The stretch of target surface that this binder covers is a mixed one: an acidic patch, exposed aromatic side chains, and a loop that carries a lysine and an asparagine. The target is a nucleotidyltransferase from Bacteroidota, a member of a broad class of enzymes that transfer nucleotides onto other molecules. The binder is a nanobody, numbered sequentially along its chain. Every structure and every verdict on binding here is computed, not measured.

Target sequence: MELVYNKIGEINKVCKKYHISLLYVFGSILTNKYNDDSDIDFVVYFEEVPLLEYADNFFDFLNELELIFDKKIDLVSGKAMKNPYFIKEVERTKKLVYGHRNKEIIV

Starting binder sequence: QVQLQESGGGLVQAGGSLRLSCAASGNLLSFNSMGWYRQAPGKEREFVAAILRRGSTLYADSVKGRFTISRDNAKNTVYLQMNSLKPEDTAVYYCASDDDDYWGQGTQVTVSS

In the starting design, the binder's CDR2 lies against the target's acidic patch, Asp39, Asp41 and Asp74. Leu52 reaches Phe26, Asp41, Asp74 and Phe86, while Ser56 hydrogen-bonds to Asp41 and Asp74. Arg54 forms a salt bridge with Glu66. The binder's CDR3 runs along Lys82 and Asn83, mostly through backbone hydrogen bonds. Its framework residues Tyr37, Arg45 and Trp103 rest against Tyr85, and Phe47 against Glu89.

### Mutant 1: G55S and S97G

This pair of substitutions, one in CDR2 and one in CDR3, is predicted to be neutral, so the starting design remains the best design so far. Gly55 gives a backbone hydrogen bond to the target's Asp74; as serine it keeps only slight contact with Asp39, Lys72 and Asp74. Residue 97 holds its backbone hydrogen bond to Asn83 with or without a side chain. New contacts from the binder's Asn32 to Val76 and Ser33 to Phe86 may offset the loss at 55.

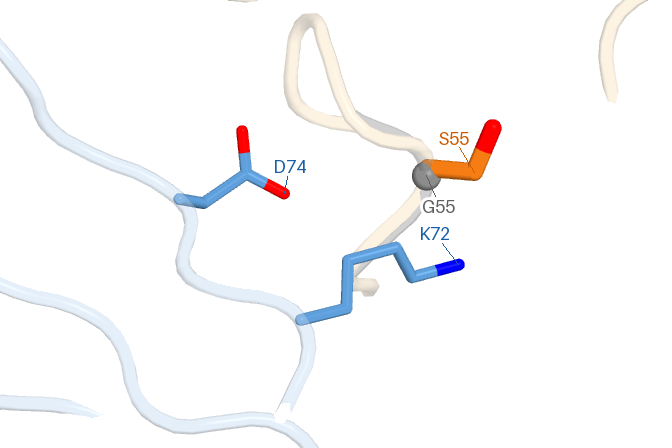
Close-up of G55S on the binder, with the old side chain in gray, the new one in orange, and the target's Lys72 and Asp74 in blue. Each close-up shows one of several predicted models, with close polar atoms joined by dashes; some don't hold up in repeat predictions, and the text doesn't count them.

### Mutant 2: L52F

L52F, in the middle of CDR2, is expected to be a much weaker binder, and it is not carried forward. Leu52 sits among the target's Phe26, Asp41, Asp74 and Phe86, a site with both greasy and acidic neighbors. With phenylalanine there, the model no longer places the residue reliably. Phenylalanine is bulkier than leucine, so the likeliest reading is that the site has no room for it.

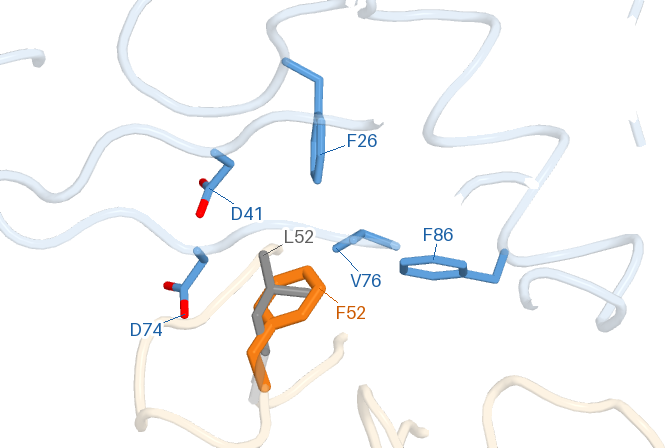
Close-up of L52F, with the target's Phe26, Asp41, Asp74, Val76 and Phe86.

### Mutant 3: S56R and D100N

Here CDR2 and CDR3 change together, and the combination is predicted to diminish binding severely; the starting design stays in place. Ser56 touches Asp39 and Asp74 and hydrogen-bonds to Asp41 and Asp74, whereas Asp100 makes only slight contact with Lys82. Neither replacement is placed with confidence. An arginine's charge should suit three nearby aspartates, so its size is the more probable problem, though the pairing leaves D100N's share unknown.

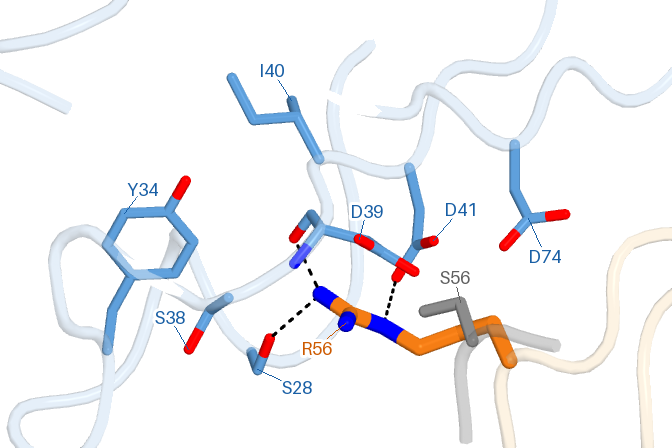
Close-up of S56R, with the target's Asp39, Asp41 and Asp74 among the residues drawn.

### Mutant 4: R53Q and D101E

The predicted effect of these two substitutions is neutral, and the best design so far does not change. Arg53, in CDR2, touches the target's Phe59 and gives a backbone hydrogen bond to Asp74. Glutamine loses the first contact and keeps the second. In CDR3, Asp101 rests against Lys82 and Asn83, and glutamate in its place makes no lasting contact. The design seems to tolerate both losses, perhaps because the bond at 53 comes from the backbone and survives a change of side chain.

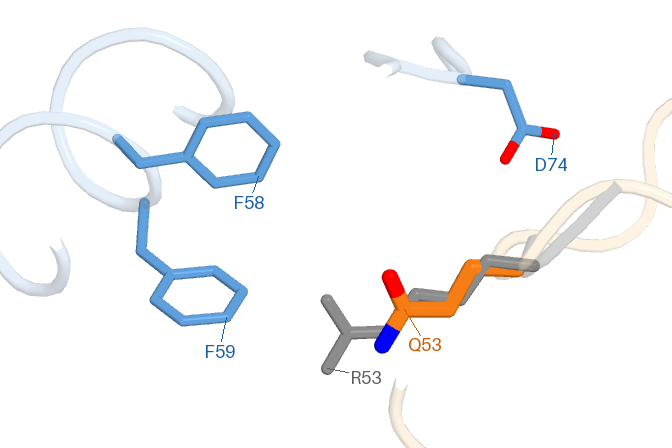
Close-up of R53Q, with the target's Phe58, Phe59 and Asp74.

### Mutant 5: D98S

Tested alone, this CDR3 substitution is predicted to be neutral, and the starting design is kept. Asp98 pairs backbone to backbone with the target's Asn83 and lies against Phe86. Serine does both and adds a backbone pairing with Lys82. An acidic side chain therefore appears unnecessary here, which makes sense if the backbone does most of the work.

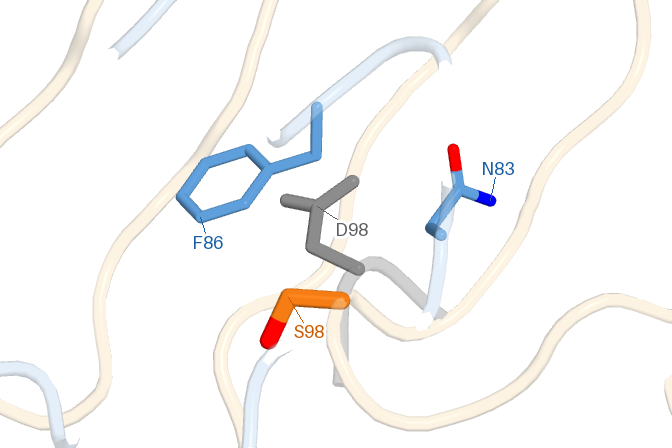
Close-up of D98S, with the target's Asn83 and Phe86.

### Mutant 6: S30R and S33A

This CDR1 pair is expected to be a stronger binder than the starting design, and it becomes the best design so far. Neither serine has a lasting contact beforehand. Afterward Ala33 lies against the target's Phe86, while Arg30 still touches nothing consistently. Elsewhere, Asn32 meets Val76, Arg54 meets Ile73 and Asp100 meets Lys82. A small nonpolar alanine is a natural neighbor for an aromatic ring, but the two substitutions are never separated, so the gain belongs to the pair.

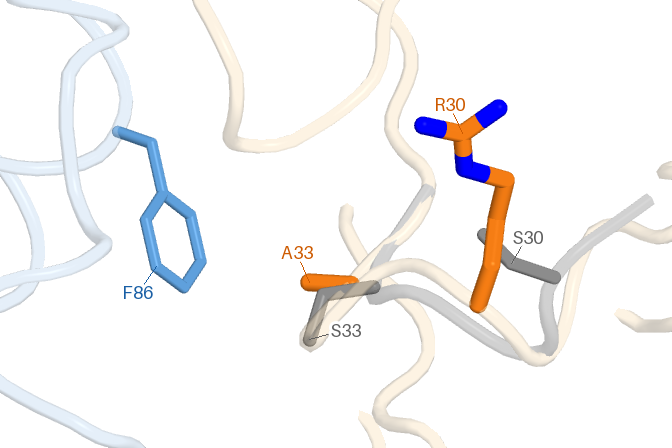
Close-up of S33A and S30R, with the target's Phe86.

### Mutant 7: S56F and D100Y

Large aromatic residues enter CDR2 and CDR3 at once, and the mutant is predicted to be strongly deleterious; Arg30 and Ala33 stay in the best design so far, without these additions. Ser56 still holds its contacts with the target's Asp39, Asp41 and Asp74, and Asp100 now rests against Lys82 and Asn83. Neither new side chain settles into a dependable position. Phenylalanine is much larger than serine and offers nothing polar to the aspartates, a plausible cause, although D100Y may contribute.

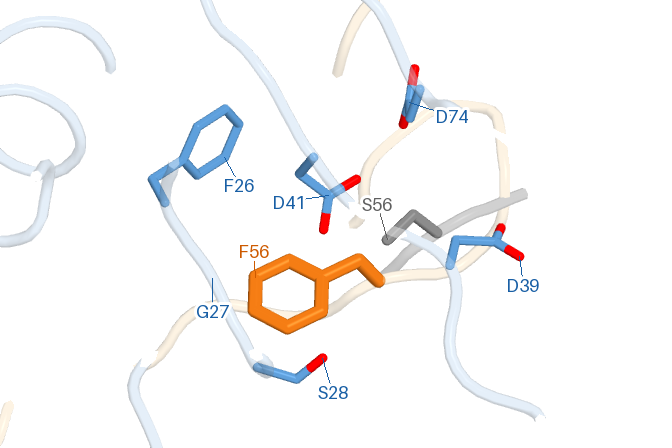
Close-up of S56F, with the target's Phe26, Asp39, Asp41 and Asp74 among the residues drawn.

### Mutant 8: S56N and D100L

With a smaller, polar replacement at 56 and leucine at 100, the mutant is still expected to be a weaker binder, by a plain margin, and is dropped. Asn56 retains the hydrogen bonds to the target's Asp41 and Asp74 and touches all three aspartates. Leu100, by contrast, has only slight contact with Lys82 and Asn83, where Asp100 had a firmer one. Uncharged leucine is probably a poorer neighbor for a lysine, but the test does not isolate either substitution.

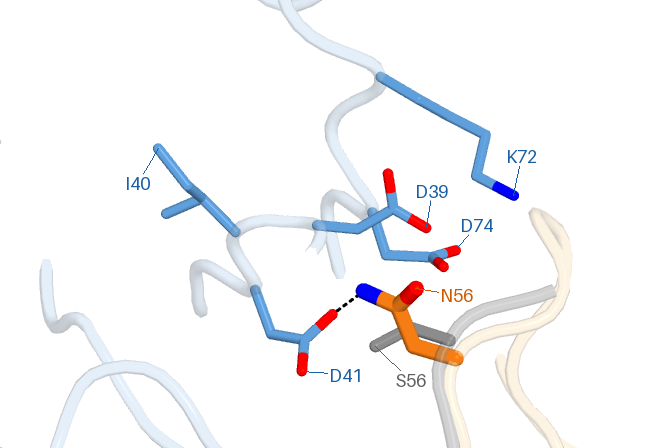
Close-up of S56N, with the target's Asp39, Asp41, Lys72 and Asp74 among the residues drawn.

### Mutant 9: L58Y and D100E

The predicted effect of this pair is strongly negative, and the best design so far is unchanged. Leu58, at the far end of CDR2, lies against the target's Phe26, and Asp100 against Lys82 and Asn83. The model has no reliable placement for either Tyr58 or Glu100. Since D100E preserves the negative charge, charge loss cannot be the reason; added bulk at one or both positions may be.

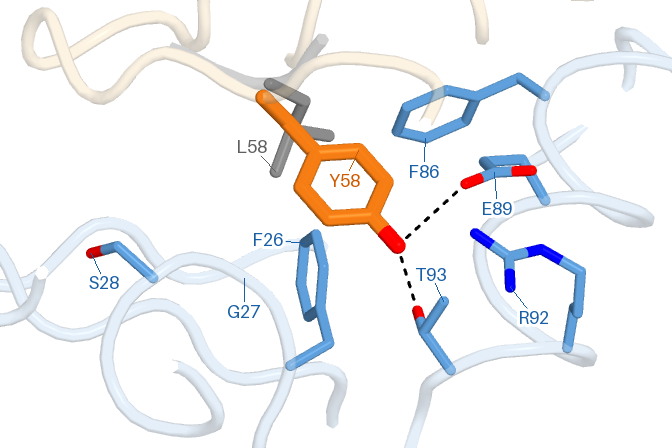
Close-up of L58Y, with the target's Phe26, Gly27, Phe86 and Glu89 among the residues drawn.

### Mutant 10: L58Y and D98N

L58Y returns with a different partner, and again the mutant is expected to bind far more weakly; it goes no further. This time the tyrosine is well placed. It touches the target's Phe26, Gly27 and Asp41 and hydrogen-bonds to Asp41, while Asn98 reproduces every contact of Asp98. The costs appear nearby: Arg53 loses its backbone hydrogen bond to Asp74, Arg54 its contact with Ile73, and Asp100 its contact with Lys82. The larger tyrosine may disturb the rest of CDR2, so its new hydrogen bond is no net gain.

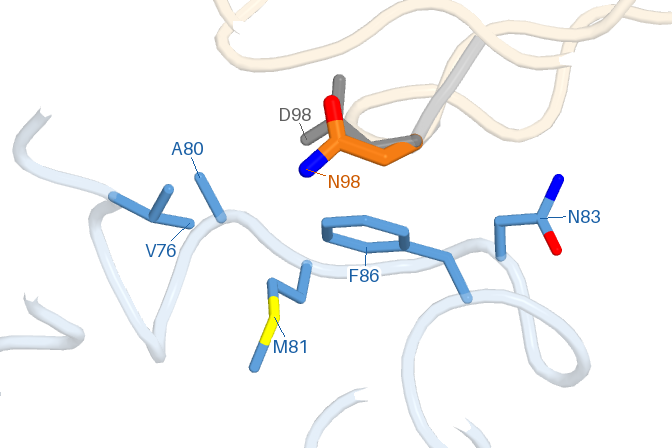
Close-up of D98N, with the target's Val76, Ala80, Met81, Asn83 and Phe86.

### Mutant 11: D98N and D100E

Two neighboring CDR3 substitutions are together predicted to diminish binding, and the best design so far holds. Asn98 again keeps the backbone pairing with the target's Lys82 and Asn83 and the contact with Phe86. Glu100 keeps only a trace of contact with Lys82, and the binder's Trp103 loses Asn83. Glutamate has aspartate's charge on a longer side chain, so length may be what disturbs this end of the loop, though D98N cannot be cleared.

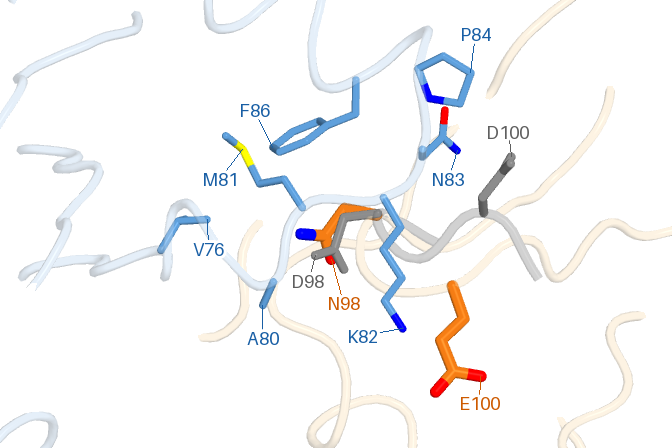
Close-up of D98N and D100E, with the target's Lys82, Asn83, Pro84 and Phe86 among the residues drawn.

### Mutant 12: D98S

D98S is tried again, now beside Arg30 and Ala33, and this time it is predicted to boost binding; it joins them in the best design so far. Ser98 keeps the backbone pairing with the target's Lys82 and Asn83 and the contact with Phe86. Asp99 gains Ala80, but Leu52 loses Phe86 and Asp100 loses its firm hold on Lys82 and Asn83. These contacts do not explain the improvement, nor why the same substitution is neutral in the starting design.

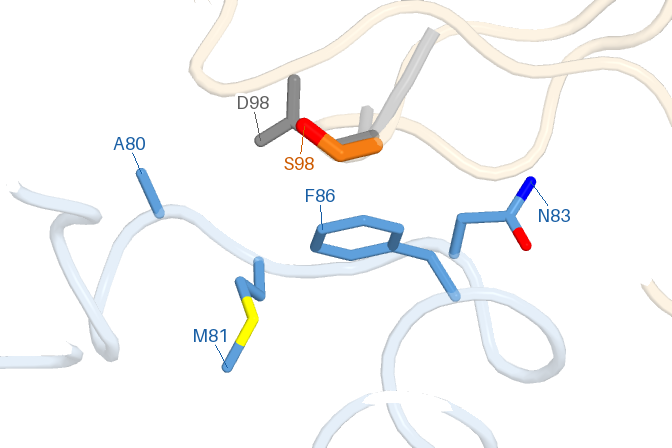
Close-up of D98S, with the target's Ala80, Met81, Asn83 and Phe86.

### Mutant 13: S56I and S98T

Replacing both of these serines is expected to give a much weaker binder, and both serines remain. Ser56 has its hydrogen bonds to the target's Asp41 and Asp74; Ser98 has its backbone pairing with Lys82 and Asn83. Neither Ile56 nor Thr98 is positioned with any certainty. Isoleucine is larger than serine and cannot hydrogen-bond through its side chain, which suits an acidic patch badly, but S98T may share the blame.

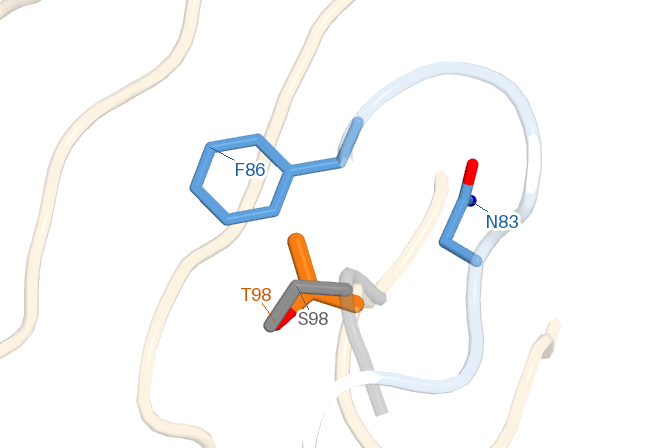
Close-up of S98T, with the target's Asn83 and Phe86.

### Mutant 14: G55S

Alone this time, G55S is predicted to be neutral once more, and Gly55 stays. Ser55 keeps the backbone hydrogen bond to the target's Asp74, and Leu52 regains contact with Phe86. A small side chain seems acceptable here, as the backbone supplies the key bond.

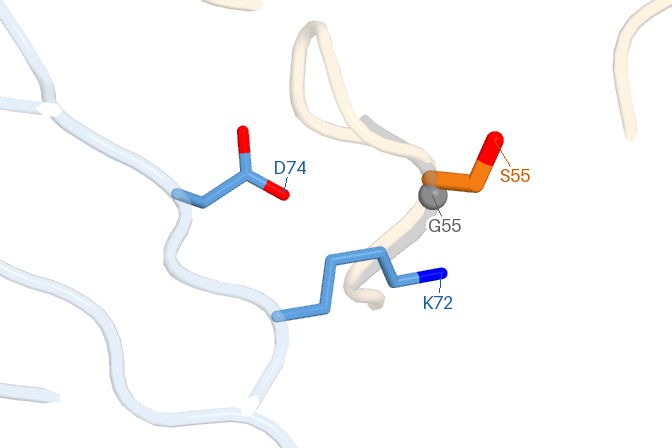
Close-up of G55S, with the target's Lys72 and Asp74.

### Mutant 15: D99W

This single CDR3 substitution is predicted to be highly deleterious, and Asp99 is retained. Trp99 keeps the contact with the target's Ala80, and Leu52 again reaches Phe86. The binder's Asn32, however, loses both its contact with Val76 and its side-chain hydrogen bond to the backbone of Ser77. A tryptophan is far larger than an aspartate and may push CDR1 out of place.

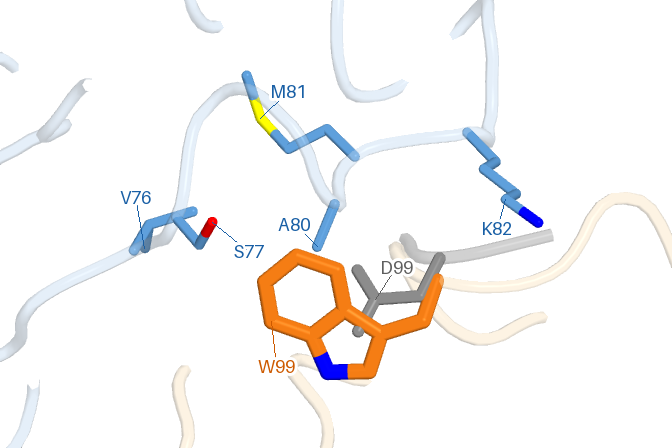
Close-up of D99W, with the target's Val76, Ser77, Ala80, Met81 and Lys82.

### Mutant 16: D100S

On its own, D100S makes no predicted difference, and the best design so far stands. Asp100 has only faint contact with the target's Lys82 and Asn83 in this background. Ser100 gives a backbone hydrogen bond to Asn83 instead, which may balance the loss of a charge near the lysine.

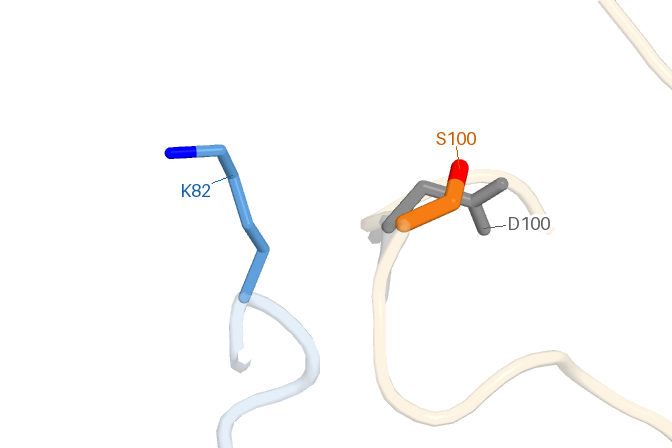
Close-up of D100S, with the target's Lys82.

### Mutant 17: S98K and D99E

The last pair is predicted to weaken binding greatly, and it is not adopted. Ser98 pairs with the target's Lys82 and Asn83 through its backbone and touches Phe86; Asp99 touches Ala80. Both replacements lack a trustworthy placement. A lysine at 98 brings bulk and a positive charge close to Lys82, a likely source of trouble, though D99E is not tested separately.

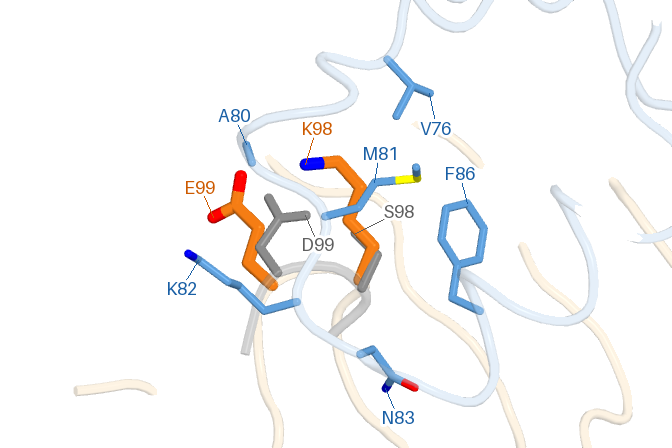
Close-up of S98K and D99E, with the target's Ala80, Lys82, Asn83 and Phe86 among the residues drawn.

### The best design overall

The best design overall is the starting nanobody with S30R, S33A and D98S, and it is expected to be a much stronger binder than the starting design.

Final binder sequence: QVQLQESGGGLVQAGGSLRLSCAASGNLLRFNAMGWYRQAPGKEREFVAAILRRGSTLYADSVKGRFTISRDNAKNTVYLQMNSLKPEDTAVYYCASSDDDYWGQGTQVTVSS

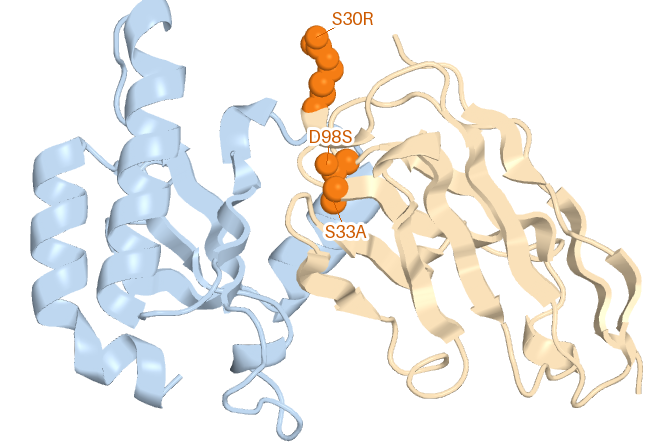
The whole final complex, with the target in pale blue, the binder in pale orange, and the side chains that differ from the start as orange spheres.

### What this target wants from a binder

The predictions favor a compact, polar CDR2 against the target's Asp39, Asp41 and Asp74. Serine is the best residue tried at 56: arginine, phenylalanine and isoleucine all accompany large losses, and asparagine a smaller one, though always with a second substitution. Leucine is preferred at 52, where phenylalanine alone does great harm. It also looks preferable at 58, since tyrosine fails with two different partners. Arg54, never varied, bridges to Glu66 and deserves to be kept. Positions 53 and 55 look more forgiving, because their backbones bond to Asp74.

In CDR1, a small nonpolar residue at 33 suits Phe86, and Asn32 appears worth protecting for its links to Val76 and Ser77. The benefit of S30R remains unproven by itself.

In CDR3, the backbone pairing at 98 with Lys82 and Asn83 calls for a small side chain. Serine does best there, though its advantage shows only beside the CDR1 changes. Position 99 should stay small, as tryptophan is strongly disfavored. Position 100 accepts serine, while its larger replacements appear only in losing pairs.

Above all, the predictions warn against adding bulk to a surface that is already well filled, even when the new side chain gains a hydrogen bond.